A histidine on a short loop between helices is the landmark of this site. It belongs to our target, a response regulator transcription factor from Actinomycetes, and the binder facing it was an antibody Fv.

Here is the target: MTVQLSVPRTQRPDDGLHRLTEREREVLALMAAGRSNGAIARLVHLSYGAVEKNVASIFAKLGLAPDASDHRRVLAVVRYLGRGAEA

And here is the starting antibody: VH: QVQLQQPGAELVKPGASVKLSCKASGYLEEFNSIHWVKQRPGRGLEWIGRILPLFGFTAYNEKFKSKATLTVDKPSSTAYMALSSLTSADSAVYYCARTLNEETPNLAYWGQGTTLTVSS VL: QAVVTQESALTTSPGETVTLTCRSSTGAVTEDGYANWVQEKPDHLFTGLIGGTKNRVPGVPARFSGSLIGDKAALTITGGQTEDEAIYFCALGYDGDLVFGGGTKLTVL

The predicted pose of the binder on its target:
Amino acid sequence: MTVQLSVPRTQRPDDGLHRLTEREREVLALMAAGRSNGAIARLVHLSYGAVEKNVASIFAKLGLAPDASDHRRVLAVVRYLGRGAEA
Amino acid sequence: QVQLQQPGAELVKPGASVKLSCKASGYLEEFNSIHWVKQRPGRGLEWIGRILPLFGFTAYNEKFKSKATLTVDKPSSTAYMALSSLTSADSAVYYCARTLNEETPNLAYWGQGTTLTVSS
Amino acid sequence: QAVVTQESALTTSPGETVTLTCRSSTGAVTEDGYANWVQEKPDHLFTGLIGGTKNRVPGVPARFSGSLIGDKAALTITGGQTEDEAIYFCALGYDGDLVFGGGTKLTVL
Repeated sequence: MTVQLSVPRTQRPDDGLHRLTEREREVLALMAAGRSNGAIARLVHLSYGAVEKNVASIFAKLGLAPDASDHRRVLAVVRYLGRGAEA
Repeated sequence: QVQLQQPGAELVKPGASVKLSCKASGYLEEFNSIHWVKQRPGRGLEWIGRILPLFGFTAYNEKFKSKATLTVDKPSSTAYMALSSLTSADSAVYYCARTLNEETPNLAYWGQGTTLTVSS
Repeated sequence: QAVVTQESALTTSPGETVTLTCRSSTGAVTEDGYANWVQEKPDHLFTGLIGGTKNRVPGVPARFSGSLIGDKAALTITGGQTEDEAIYFCALGYDGDLVFGGGTKLTVL
């Protein structure tokens, strides 16, 4: 006789990080390392506009609504760093 | 002045795998990319991909995504490229090259290249 | 994929100025192309000269300069030297990839 352990379904809040492409994860990691969009563009050989599109896509996939400040960038970085700390 | 050291030659059989090394002689900064380039006679230079040492993020030429895997060992300042399922088409000279810093996206310093011969 | 085109060969003389060009099949080369110029000397000796279109690698002689001329990236060697005889490759960025040109063989007579 096997006893099946009844464990509450543990469901991490949907942080959106799994929806990021490889490029978006790299861009977010560089944001978390304190790099500006211009520096990111130079490092990965993208146009500045392409980096801006990646950043906007990251915010959308992370569910970060527009704000009157730069809080979205900070919130994205905090979420990225929290996932690294969980590993 | 930074130098990149690569083994001079590798001889392998078809179907095998090989891991090519690229050792930096100086301190490797977190944002200095390492690029890998293939040279065959009459075929010019082909960009394979690059790796950023900070978190090991890579970008690959689509042609090489199933062929090459790039890694970095930061403590030893050594980049690696693994090539799998080798065929005669993989016989070439393979270079690593690094950028100086985040401000100039350049291929500043090159290794001497590893001559890979895939022969049965 | 984009094709990057360079002159196959150019000849110059010591003291002369020569300009090598790098054209993209996708349109005009811009600053977002991050043009790189690399020198190959005999026995597979590669040296970076220019990156980000205009930025000289430290230690590269001042006679080497990079620019955009019309719709192309350009490498200009002002007052060329006999040791500048080499193959010169350009590389352009395309959406995170790099593409090399076929190289220009520069002969200095």

All structures and changes in binding were computed with a model, and none was measured. Antibody residues are marked HC or LC, for heavy or light chain, and unmarked residues are the target's. Numbering runs sequentially along each chain, without an antibody scheme.

At the start, that histidine, H45, lay among LC Y34, LC G96, LC L98 and HC P105. Nearby, hydrophobic heavy-chain residues covered a helix bearing A29, L30 and A33, while R23, E26 and R35 each formed a salt bridge with the antibody. This design was our first running best.

## LC D95→W/G96→D

We began in CDR-L3 with LC D95→W/G96→D. The original aspartate held R23 through a salt bridge and a backbone hydrogen bond, and the glycine bonded to H45, backbone to backbone. The mutant was predicted to bind far more weakly. No reliable pose emerged, so a lost salt bridge and a disturbed loop are only plausible causes.

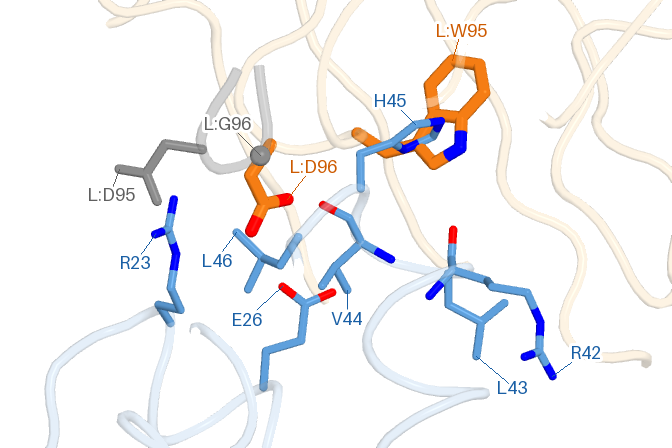
LC D95→W/G96→D laid onto the earlier pose near R23, H45 and L46, with old side chains gray, new ones orange and target residues blue. The close-ups each come from a single predicted structure, whose polar contacts are dashed; the text goes by what most predictions agree on, which may be fewer bonds.

## LC G96→W

LC G96→W changed only the glycine that bonded to the H45 backbone. Predicted binding was weaker. The tryptophan lay against R23, E26, V27, V44 and L46, but its backbone bond moved to V44, and LC D95 traded R23 for H45 and L46. The loop had apparently slipped, at a cost the added packing did not repay.

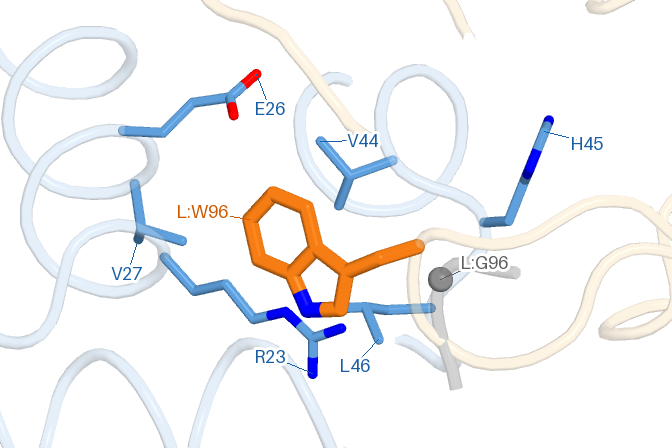
LC G96→W with R23, E26, V27, V44, H45 and L46.

## LC G96→S

What about a small side chain on that same backbone partner of H45? LC G96→S was predicted to bind more weakly. Serine kept the hydrogen bond and added contact with L46, so the contacts do not explain the loss. Perhaps the backbone shape a residue prefers matters here.

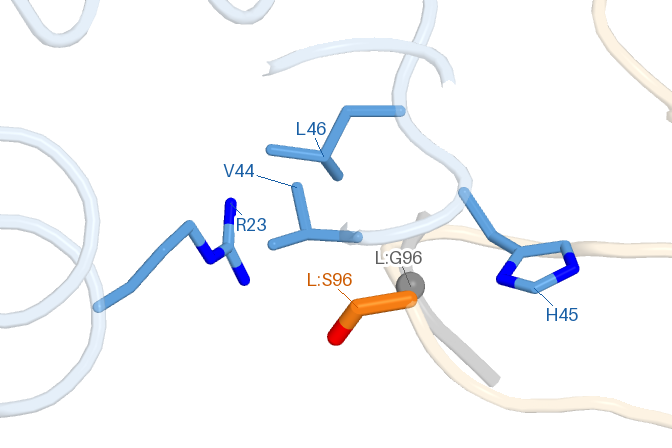
LC G96→S beside R23, V44, H45 and L46.

## LC G96→L

With LC G96→L, a branched hydrophobic residue replaced the glycine opposite H45. This mutant was predicted to bind much more weakly, and it could not be placed with confidence. Leucine may have been a poor match for the local shape of the loop.

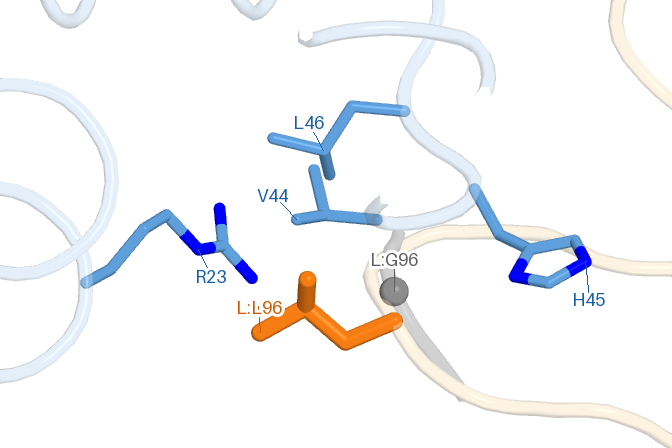
LC G96→L shown with R23, V44, H45 and L46.

## HC L52→F/LC Y34→L

HC L52→F/LC Y34→L altered both chains. The leucine, in CDR-H2, had rested on E26 and L30. The tyrosine, in CDR-L1, had touched R42, H45 and L46 and hydrogen-bonded to the backbone of A41 and L46.

Together, the mutations weakened predicted binding. LC L34, which has no hydroxyl, reached only R42. HC F52 met E26, L43 and V44, while HC F31 lost L30, A33 and L43. Either the missing hydrogen bonds or the disrupted packing could have been responsible.

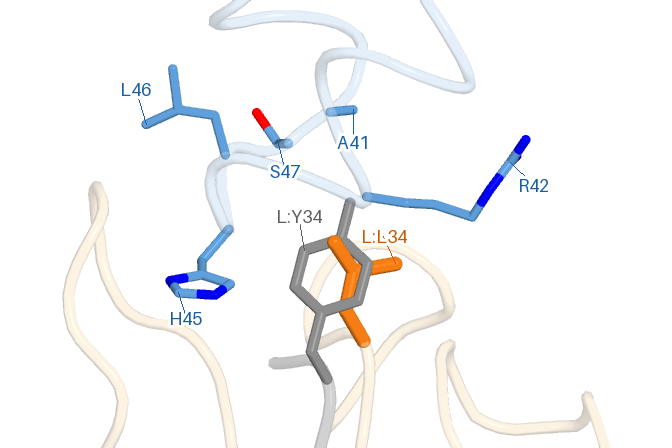
LC Y34→L with A41, R42, H45, L46 and S47.

## HC S33→K/L52→W

Next, HC S33→K/L52→W enlarged a CDR-H1 serine that only grazed L43, along with the leucine on E26 and L30. The prediction was for far weaker binding, with no dependable pose. Crowding seems a reasonable guess, though we cannot assign it to either mutation.

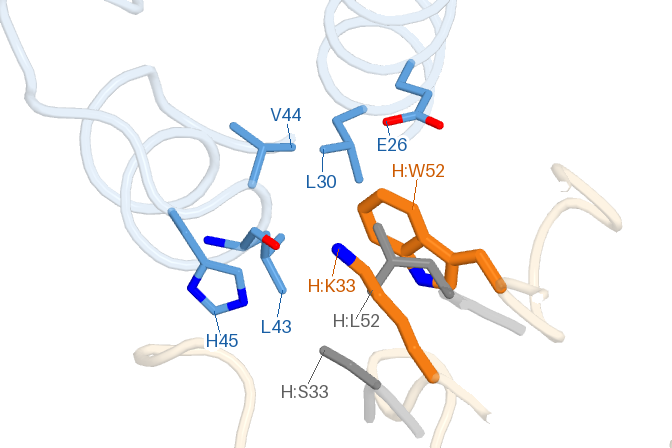
HC S33→K/L52→W near E26, L30, L43, V44 and H45.

## LC D95→N

LC D95→N removed the charge from the salt-bridge partner of R23 while preserving its shape. The mutant was predicted to bind about as tightly as the starting design, which remained the running best. Asparagine kept the backbone bond and offered R23 another hydrogen bond, suggesting that a neutral polar partner could serve.

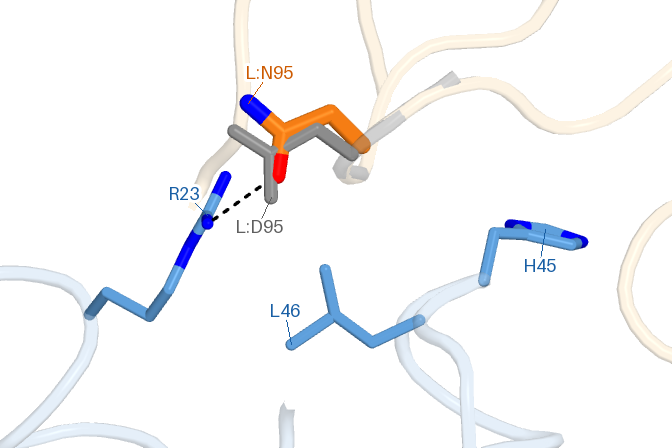
LC D95→N with R23, H45 and L46.

## HC T104→N/LC G33→N

HC T104→N/LC G33→N changed one residue in CDR-H3 and one in CDR-L1, neither in steady contact with the target. This pair was predicted to bind more tightly and became the running best. Neither asparagine made a lasting contact, although HC F57 now touched E22. An indirect effect on loop shape is possible, but the contacts say little about which mutation helped.

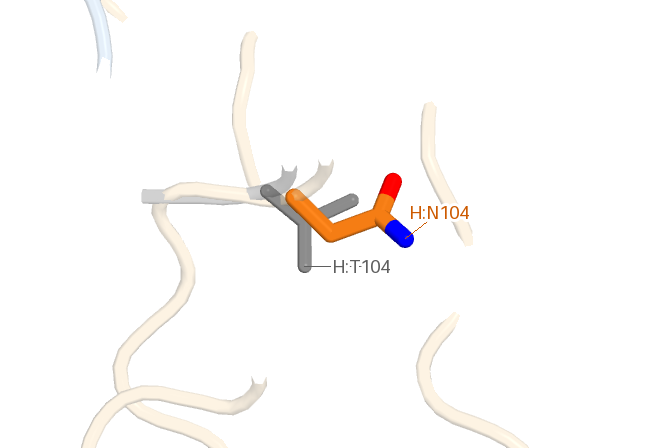
HC T104→N, with no target residue near enough to draw.

## LC G93→A

On that new background, LC G93→A added a methyl group at a CDR-L3 position with no consistent target contact. Predicted binding tightened, and the mutation was carried forward. The alanine sat against H45, and HC P105 gained a backbone hydrogen bond to the same histidine. The methyl probably filled a small gap and helped settle H45 between the chains.

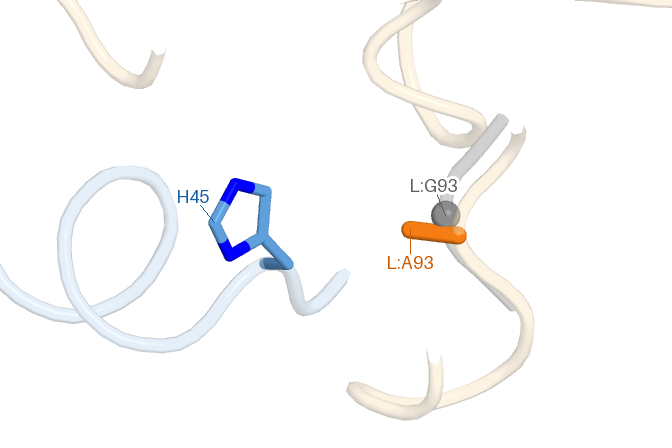
LC G93→A beside H45.

## LC D97→R

LC D97→R reversed the charge of a CDR-L3 residue that had no regular partner on the target. Predicted binding hardly changed, so the running best stood. The arginine came close to R23, a like charge, but two flexible side chains may have had room to limit the repulsion.

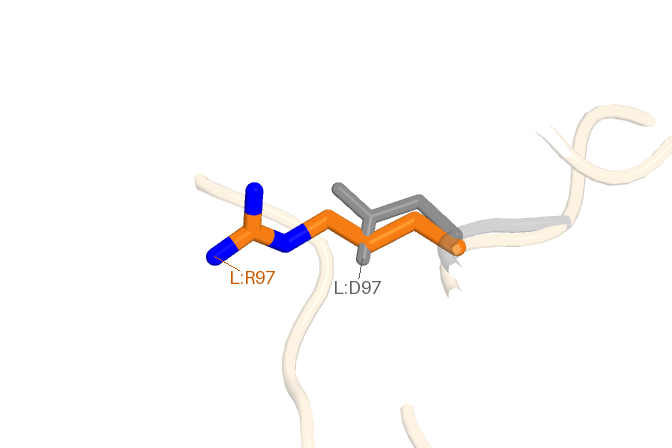
LC D97→R, with no target residue within drawing range.

## LC D95→Y/G96→T

LC D95→Y/G96→T replaced the aspartate paired with R23 and the glycine bonded to H45. The mutant was predicted to bind more weakly. Both new residues leaned on R23 and L46, but the old polar bonds disappeared, as did the bond from HC P105 to H45. R23 also ended up near the positive HC R50, despite gaining a bond to HC T58. Packing seemed a poor substitute for the original polar network.

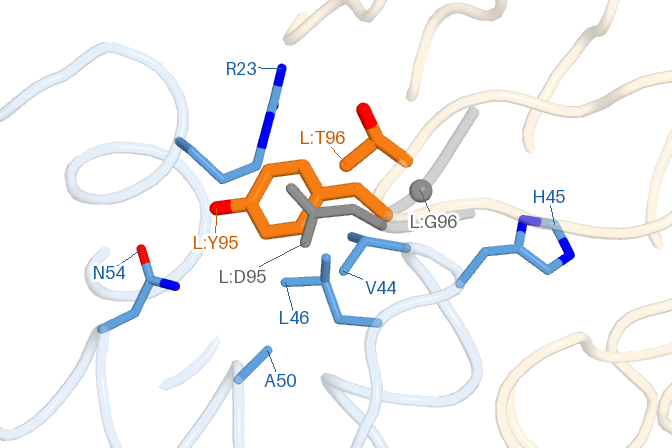
LC D95→Y/G96→T with R23, V44, H45, L46, A50 and N54.

## HC F55→G/N106→A

HC F55→G/N106→A trimmed a CDR-H2 phenylalanine resting on A29 and a CDR-H3 asparagine with no stable contact. The result was predicted to bind more tightly, and both mutations joined the running best. Neither new residue engaged the target steadily; elsewhere, HC L52 regained contact with E26 and HC P105 lost R42. Less bulk may have let the loops seat better, though the two mutations were never tested separately.

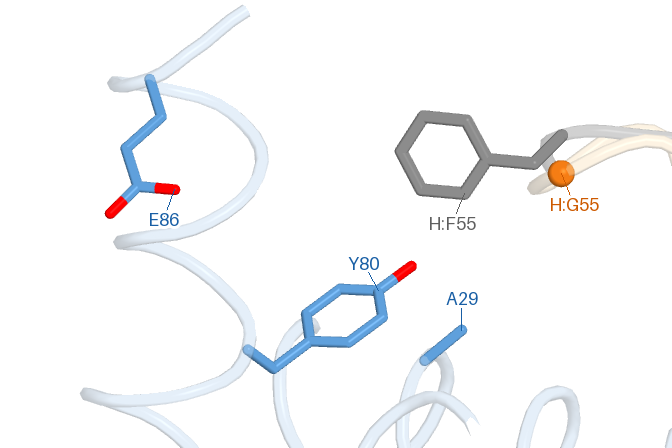
HC F55→G with A29, Y80 and E86.

## LC D32→A/Y34→N

In CDR-L1, LC D32→A/Y34→N replaced the aspartate against S47 and the tyrosine spanning A41, R42, H45 and L46. Weaker binding was predicted. The alanine scarcely reached S47, and the asparagine touched only H45, without the two bonds to the target backbone. Both mutants lacking this tyrosine had now lost ground, which suggests its reach mattered, although each carried a second mutation.

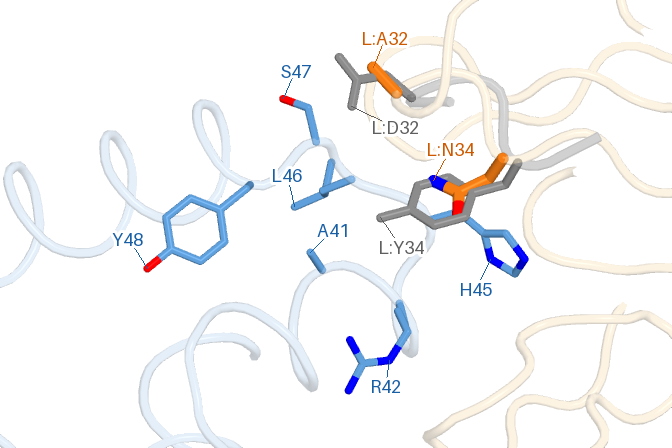
LC D32→A/Y34→N with A41, R42, H45, L46, S47 and Y48.

## HC L52→Y/P105→V

HC L52→Y/P105→V changed the leucine on E26 and L30, together with the proline that touched H45 and bonded to it through the backbone. This mutant was predicted to bind far more weakly. The valine held no steady contact. The tyrosine met E26 and V44 and bonded to the L43 backbone, but it left L30, while HC L54 lost A29 and L30 and HC F31 lost L43. The large drop may reflect loosening at the helix and the histidine at once.

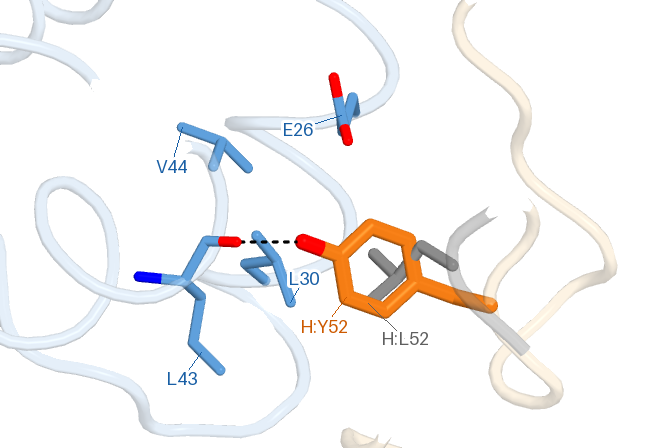
HC L52→Y among E26, L30, L43 and V44.

## LC A93→S

LC A93→S added a hydroxyl to the alanine lying against H45. Predicted binding was essentially unchanged, and alanine stayed. Serine hydrogen-bonded to the H45 backbone, apparently an even trade for the methyl's packing.

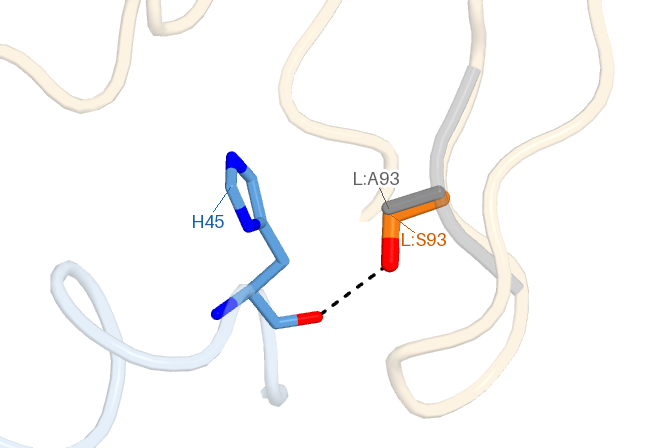
LC A93→S next to H45.

## LC G96→P

LC G96→P put a rigid ring in place of the glycine bonded to the H45 backbone. The mutant was predicted to bind about as tightly as the running best and was not kept. Proline lost that bond but nestled against H45 and L46. Meanwhile, LC D95 gained contact with L46 and a bond to the S47 backbone, and HC R50 reached V44. These gains may have compensated, and proline may suit a turn that the other replacements did not.

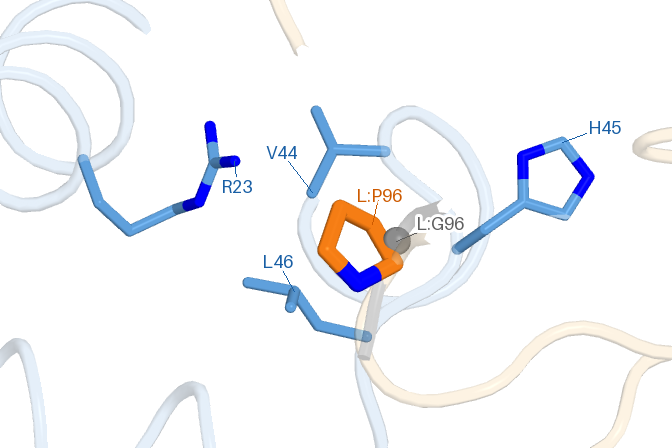
LC G96→P with R23, V44, H45 and L46.

## The resulting design

The best design overall carried HC F55→G/T104→N/N106→A and LC G33→N/G93→A, and it was predicted to bind far more tightly than the start.

Here is its sequence: VH: QVQLQQPGAELVKPGASVKLSCKASGYLEEFNSIHWVKQRPGRGLEWIGRILPLGGFTAYNEKFKSKATLTVDKPSSTAYMALSSLTSADSAVYYCARTLNEENPALAYWGQGTTLTVSS VL: QAVVTQESALTTSPGETVTLTCRSSTGAVTEDNYANWVQEKPDHLFTGLIGGTKNRVPGVPARFSGSLIGDKAALTITGGQTEDEAIYFCALAYDGDLVFGGGTKLTVL

Its interface was modelled with confidence and included a hydrogen bond from HC T58 to E22 and a salt bridge from HC E103 to R42. Of the mutated residues, only LC A93 touched the target steadily.

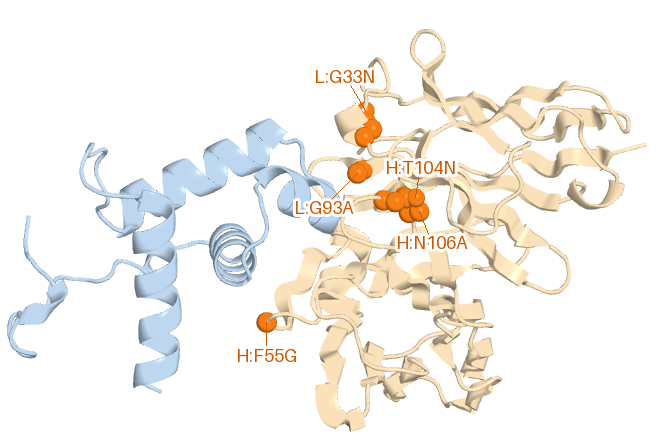
The whole final complex, with the target pale blue, the binder pale orange and side chains that differ from the start as orange spheres.

So what does this target want? The predictions favor a close fit around H45: alanine or serine at LC 93, with HC P105 and LC L98 alongside, and a tyrosine at LC 34 to reach the target backbone. They favor a polar partner for R23 at LC 95, either aspartate or asparagine, and glycine or proline at LC 96.

Along the helix, the favored design kept a hydrophobic patch of HC F31, HC L52, HC L54 and HC F57, flanked by salt bridges from HC R50 to E26 and HC E102 to R35. Of those positions only HC 52 was varied, so the case for the others rests on modelled contacts. A ring at HC 55 was dispensable.

The predictions argue against tryptophan, leucine or even serine at LC 96 and, less certainly, against aromatics at HC 52, which were only tried alongside other mutations. At this site, they favor filling a small gap while preserving the existing hydrogen bonds over adding bulk for more contact.